# Side chains at the interface of a minibinder and EspH

The binder covered a broad surface of EspH, an ESX-1 secretion-associated protein from Mycobacteriaceae. Its first helix lay along exposed strands and a neighbouring helical face of the target. Its connecting loop and second helix covered a patch rich in methionine and phenylalanine, bordered by polar side chains.

Target sequence: MPLIDPGDDWEDAGSDLDALVAPEEDPGPEIPVVQVTNPSGTITITANLDGSIARVALTPAVTRWTESELAAAITELAEVAAKRATAVMHVTVVEMFVAQGVDRTEAREFVSSNMPFATPAQADAALEELSARYAHEGR

Starting binder, 68 residues: PEPRPGESREEIALRVARLATRGTSRAMARLFRMAANGIIPPNASPRIRRAFEEQRPFFQFAARRLPN

Predicted complex (target, then binder):
């Protein structure tokens, strides 16, 4: 099953947002999942491609956080992780349809209208918003 | 969610994260199960409908990996 080709100009509507999340695995990795880390590096969430959460890893730095602070940070990062994971599925299904001869624009619109995937643009925007918030807060 | 006896902060965080994304993962599982059974959105063009049928093994594979 061929991977998404990041060299294609498939992000017509969102070309100014970074390329979609295509987890580029190192030589010999496991089956890819999406992994996101908050900007301060204190929380890492691993999500399956259906948006479900496989793992949450915390560093000792979060020991000083209240349960409320931690829950809010986890919630926000998990939503980003799910968007990135389902955006990978968005691209995967679009490319699969294109490989079967479907027009790329038609495939994108069909997937966006009928499937519960984040678009690559939405996933990129969510990550950028999270990163900007951390930068402005000095975290 | 309330802490449980013996539950680590990571286990609590995992429950919080899963709750936050539960709607998405449930919608995805429904989609993949429907597609695996040949149920195609009614607004699919003839070419998209054919592509769904040709790629049914992919949807069957994906549906197998999802929690119910």
């Amino acid at each position: 099953m061929p991977l998404i080709d990041p060299g294609d100009d498939w992000e017509d509507a969102g070309s100014d947002l970074d390329a979609l999340v295509a987890p580029e695995e190192d030589p010999g990795p496991e089956i890819p999942v999406v992994q996101v880390t908050n900007p301060s590096g204190t929380i890492t969430i691993t999500a399956n491609l259906d948006g479900s959460i496989a793992r949450v890893a915390l560093t000792p730095a979060v020991t000083r956080w209240t349960e409320s602070e931690l829950a809010a940070a986890i919630t926000e990062l998990a939503e980003v992780a799910a968007k990135r994971a389902t955006a990978v599925m968005h691209v995967t299904v679009v490319e699969m349809f294109v490989a079967q001869g479907v027009d790329r624009t038609e495939a994108r619109e069909f997937v966006s209208s009928n499937m519960p995937f984040a678009t690559p643009a939405q996933a990129d925007a969510a990550l950028e918003e999270l990163s900007a918030r951390y930068a402005h807060e000095g975290r | 969610p309330e802490p449980r006896p013996g539950e680590s902060r990571e286990e609590i965080a995992l429950r919080v994260a899963r709750l936050a994304t539960r709607g998405t993962s449930r919608a995805m599982a429904r989609l993949f199960r429907m597609a695996a059974n040949g149920i195609i959105p009614p607004n699919a063009s003839p070419r998209i409908r054919r592509a769904f049928e040709e790629q049914r093994p992919f949807f069957q594979f994906a549906a197998r990996r999802l929690p119910n």

All structures and outcomes here came from computation, not from an assay. Each variant was made from, and compared with, the best design so far, called the reference. Substitutions always refer to the binder.

## 1. S25T+I48W

The S25T+I48W variant showed poorer predicted binding. In the first helix, T25 kept serine's contact with target S52 and added a hydrogen bond to its backbone. In the second, I48 had fitted against target V102, E106 and F110. The larger tryptophan also reached F97 and A107 and hydrogen-bonded to E106, but binder S45 and R47 lost their hydrogen bonds to target E106 and G101, respectively.

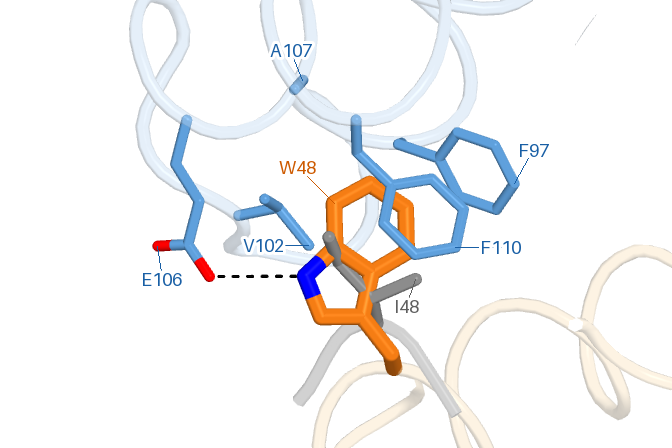
I48W beside target F97, V102, E106, A107 and F110, with the old side chain gray, the new one orange and target residues blue. The close-ups each come from a single predicted structure, whose polar contacts are dashed; the discussion ignores those that don't recur across predictions.

## 2. T21H+E54P

For T21H+E54P, the verdict was a large predicted loss. T21 had nestled against target I53, A78 and A82 while hydrogen-bonding to the G51 backbone. Histidine gave up G51 and I53 and bonded to the E79 backbone instead. P54 touched target Q100, but proline lacks the amide hydrogen that a helix uses, so either substitution could have been responsible.

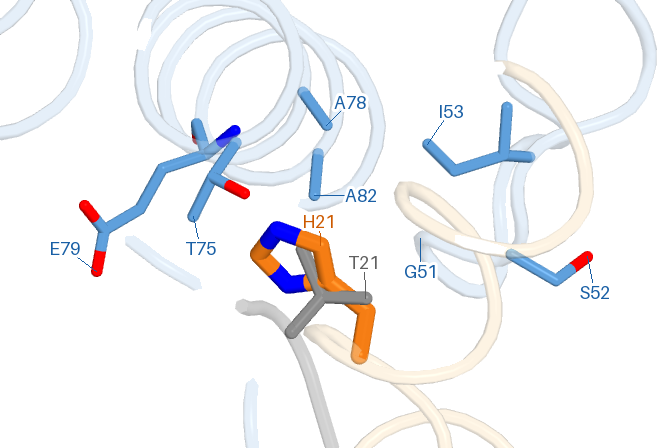
T21H among target G51, I53, A78, E79 and A82.

## 3. R18K+E54D

The outcome of R18K+E54D was no real change in predicted binding. K18 still leaned on target I53 but lost arginine's hydrogen bond to its backbone, while position 54 only grazed target Q100 with either acid. Both charges were preserved, and the lost bond appeared dispensable.

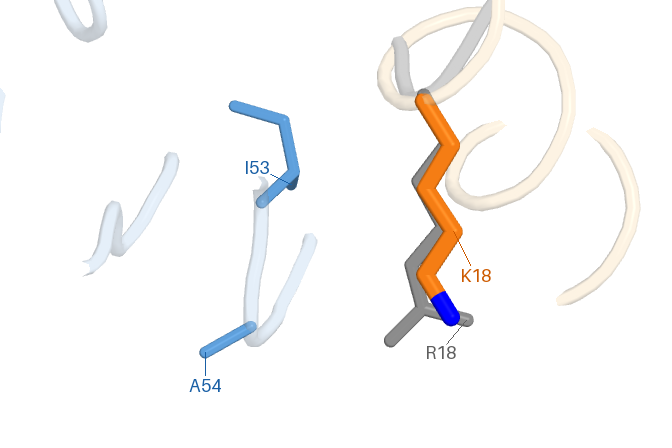
R18K beside target I53 and A54.

## 4. F59I

The F59I variant showed essentially unchanged predicted binding. In the second helix, F59 had rested on target M96. Isoleucine made no lasting contact, and neighbouring binder F58 also came away from target M89, T92 and M96. A smaller hydrophobic residue apparently sufficed at position 59.

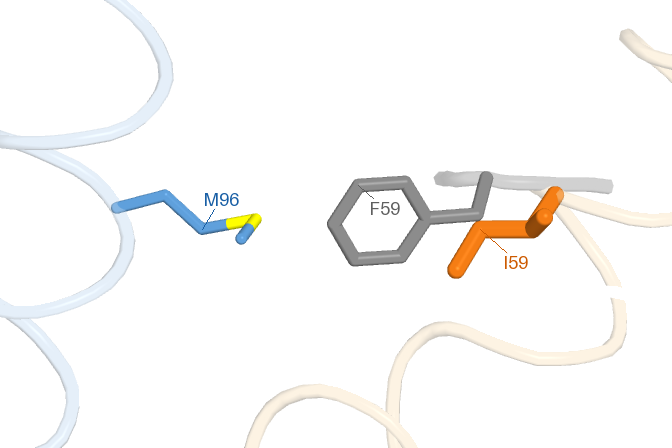
F59I beside target M96.

## 5. F58G

For F58G, the predicted verdict was neutral. Removing the ring erased this position's contacts with target M89, T92 and M96, while binder I48 gained one with target F97. A side chain can look well engaged and still contribute little on balance.

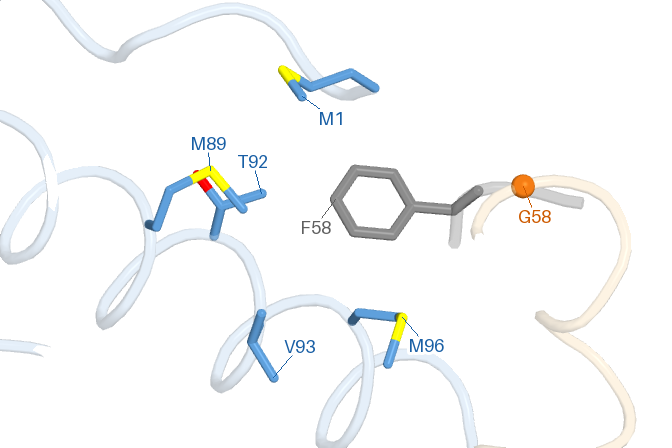
F58G near target M89, T92, V93 and M96.

## 6. I48W

The outcome of I48W alone was a predicted loss of binding. Tryptophan again reached target F97 and A107, and binder R47 formed a salt bridge with target E106. However, the binder's loop lost its hydrogen bonds from N43 to target N114 and from S45 to target E106, along with A44's contact with target F110. The bulky ring probably displaced the loop, and this substitution could account for the first variant's loss too.

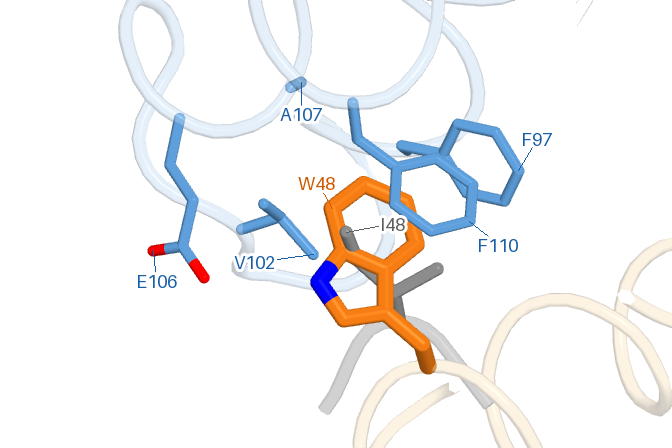
I48W among target F97, V102, E106, A107 and F110.

## 7. M28A

The M28A variant showed better predicted binding. From the first helix, methionine had extended among target D50, T86, M89, P116 and F117, whereas alanine touched only D50. Elsewhere, binder F61 gained contact with target I31, and R47 lost its bond to the target G101 backbone. These contacts did not readily explain the gain, though alanine may have relieved crowding or steadied the helix. This variant became the reference, and M28A was carried forward.

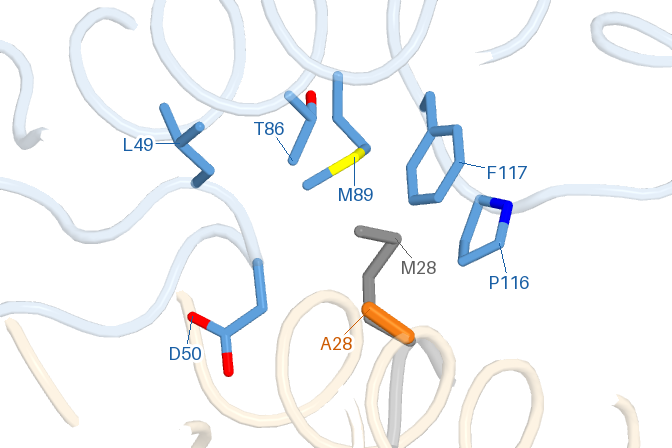
M28A among target D50, T86, M89, P116 and F117.

## 8. A13L

For A13L, the predicted verdict was neutral. In the first helix, alanine had touched target V56 and I74. Leucine kept I74 and exchanged V56 for L58 and L70, while binder V16 lost contact with target A71. This hydrophobic patch seemed to accommodate the extra bulk without rewarding it.

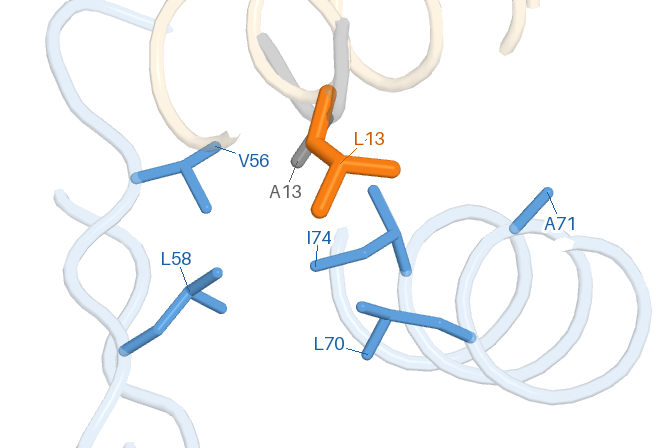
A13L among target V56, L58, L70, A71 and I74.

## 9. R9A

The outcome of R9A was no real change in modelled binding. Near the start of the first helix, arginine had hydrogen-bonded to the backbones of target V62 and W65, paired with E67 and touched L70. Alanine merely brushed target L58. Polar interactions compete with water, which may explain why these were worth so little.

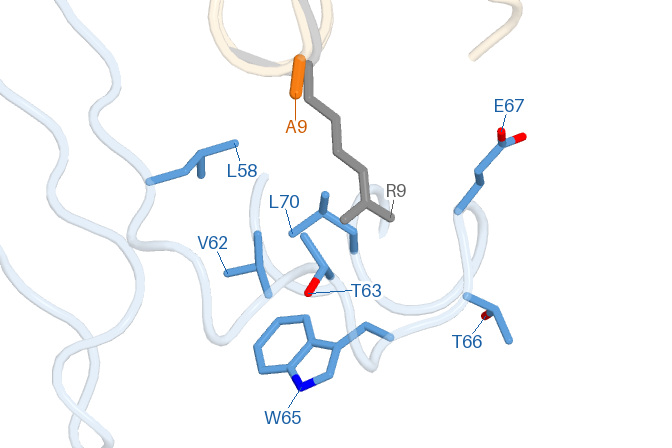
R9A near target L58, V62, W65, E67 and L70.

## 10. F59Q

The F59Q variant showed much poorer predicted binding. Glutamine lost the contact with target M96, but so had the tolerated isoleucine, although in the starting design. The likelier cause was polarity: an amide may have disturbed hydrophobic packing that positioned the binder's helices. Consistent with a wider shift, binder Q55 left target M96, and distant T21 lost its hydrogen bond to target G51.

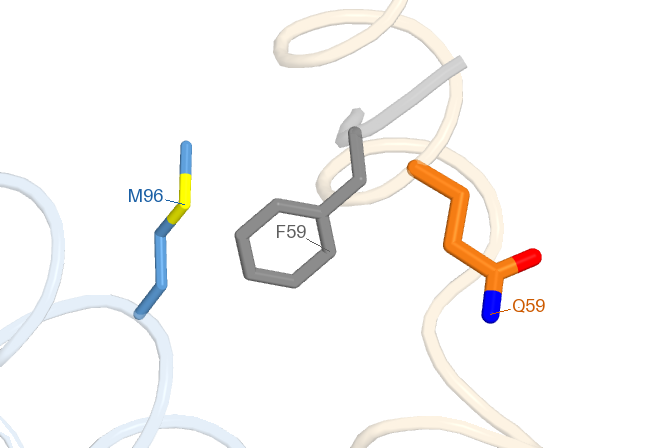
F59Q beside target M96.

## 11. L31W+P41Y

For L31W+P41Y, the verdict was a predicted loss. W31 retained leucine's contacts with the target loop at M115, P116 and F117, and Y41 retained proline's with target F110 and N114. Yet the hydrogen bonds from binder T21 to target G51 and from binder N43 to target N114 disappeared. Added bulk or the loss of proline's rigidity may have altered the fit, but neither substitution was tested alone.

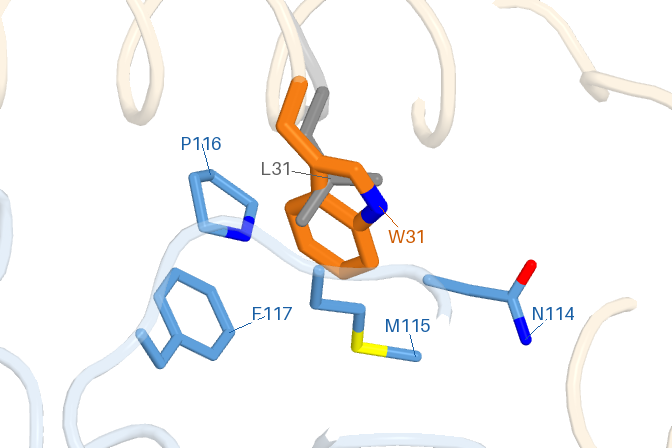
L31W beside target N114, M115, P116 and F117.

## 12. S45A

The outcome of S45A was a loss of predicted binding. In the binder's loop, serine had hydrogen-bonded to target E106, which alanine scarcely reached. A hydroxyl is a good partner for a carboxylate, and serine just before a helix can also cap it, so the loss may have reflected both roles.

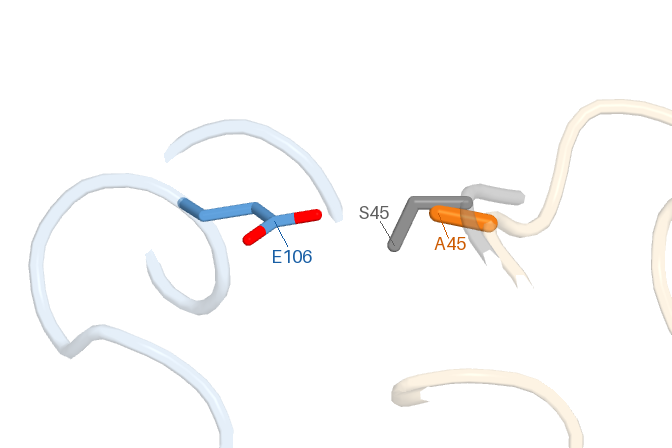
S45A beside target E106.

## 13. L31M+F59Y

The L31M+F59Y variant showed about the same predicted binding as the reference. Flexible, hydrophobic M31 preserved leucine's contacts with target M115, P116 and F117. Y59 only skimmed target V93, M96 and M115, while binder Q55 gained a hydrogen bond to target Q100. Tyrosine's ring may have preserved the hydrophobic packing that glutamine could not.

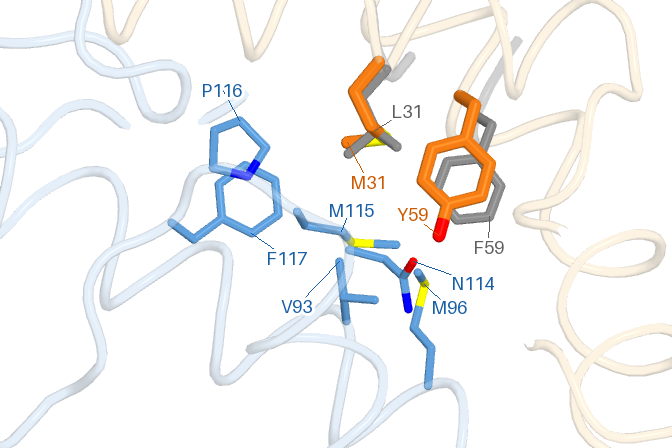
L31M+F59Y near target V93, M96, M115, P116 and F117.

## 14. A13Y+A28Q

For A13Y+A28Q, the verdict was a large predicted loss. The binder could not be placed reliably on the target, so its new contacts were unknown. A13 had faced target V56 and I74, and A28 had faced target D50. Enlarging both plausibly kept the first helix from seating, although the effect could not be assigned to either one.

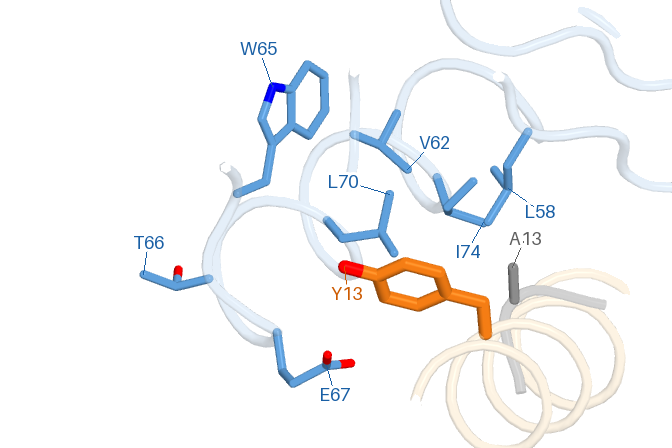
A13Y, laid onto the reference's pose, near target L58, V62, W65, E67, L70 and I74.

## 15. R9P

The outcome of R9P was no real change in expected binding. Like alanine, proline gave up arginine's interactions with target V62, W65, E67 and L70 and made only glancing contact with L58. Proline is often tolerated in a helix's first turn, which probably applied here.

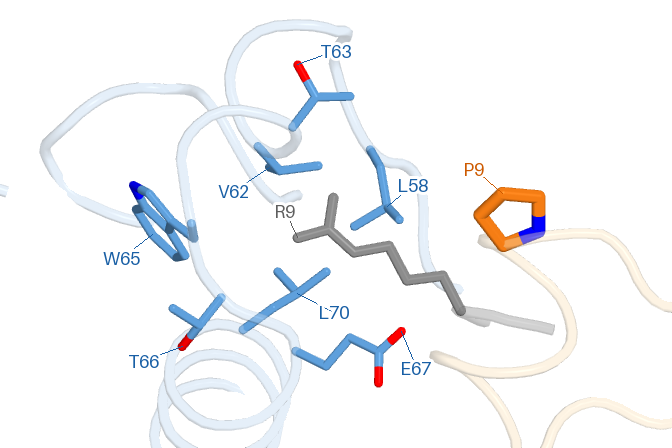
R9P near target L58, V62, W65, E67 and L70.

## 16. F58M+F61R

The F58M+F61R variant showed weaker predicted binding. M58 kept only a faint contact with target M96, and R61 lost phenylalanine's contacts with target G28 and I31. Since glycine had been tolerated at position 58, suspicion fell on replacing the nonpolar ring at 61 with a charge. That remained an inference, because F58G had been tested before M28A and F61R was never tested alone.

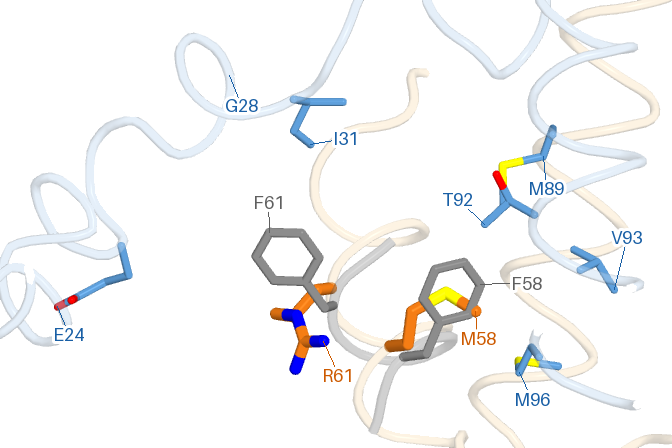
F58M+F61R near target G28, I31, M89, T92 and M96.

## 17. F52V

For F52V, the verdict was a predicted loss. From the second helix, phenylalanine had spanned target F97, F110 and M115. Valine reached only F97, and binder N43 lost its hydrogen bond to target N114. This cluster seemed to need a large side chain as well as a hydrophobic one.

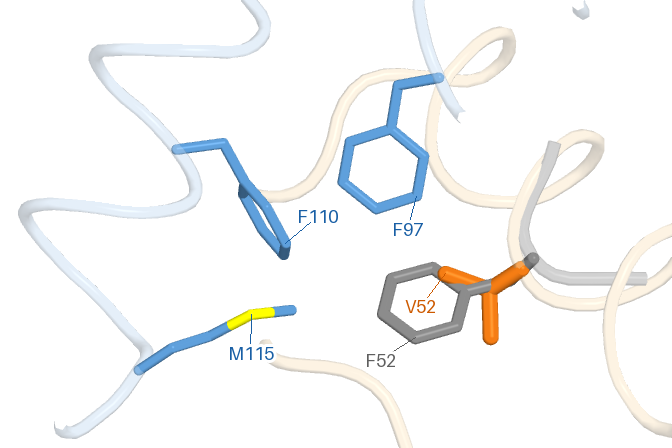
F52V among target F97, F110 and M115.

## 18. I12Y+Q55D

The outcome of I12Y+Q55D was a predicted gain in binding. In the first helix, I12 had made no lasting target contact, whereas tyrosine reached target A71. In the second, D55 kept glutamine's contact with target M96 and added a hydrogen bond to Q100, whose amide suits a carboxylate partner. Binder P3 also met target E67, while binder E10 lost its bond to the target L58 backbone. Either substitution or both could have supplied the gain, and both were kept.

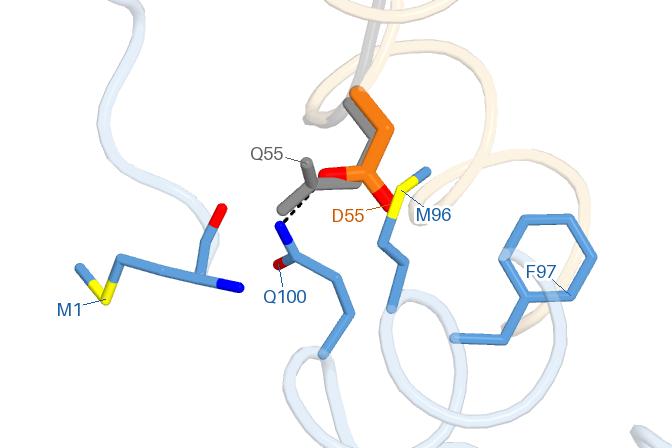
Q55D beside target M96, F97 and Q100.

## The final design and what EspH favored

The best design overall was I12Y+M28A+Q55D. It was predicted to bind far better than the start, and its interface was modelled with confidence.

Final sequence: PEPRPGESREEYALRVARLATRGTSRAAARLFRMAANGIIPPNASPRIRRAFEEDRPFFQFAARRLPN

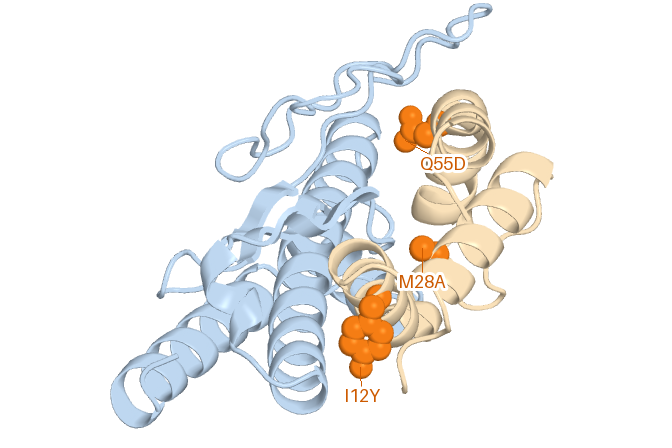
The final complex, with the target pale blue, the binder pale orange and the side chains of I12Y+M28A+Q55D as orange spheres.

The predictions favored well-fitted hydrophobic residues against the target's F97 and F110 patch: a large ring at binder position 52, and isoleucine over tryptophan at 48. Beside them, they favored serine at 45 to bond with target E106. Binder position 59 accepted phenylalanine, isoleucine or tyrosine, but not glutamine, and 28 did better with alanine than methionine. Positions 9, 18 and 58 tolerated losing interactions, and 13 accepted leucine.

On the less certain evidence of paired substitutions, the predictions favored tyrosine at binder position 12 together with aspartate at 55, threonine at 21, leucine or methionine at 31, and phenylalanine at 61. They argued against enlarging 13 and 28 together, placing bulky aromatics at both 31 and 41, or combining histidine at 21 with a mid-helix proline at 54.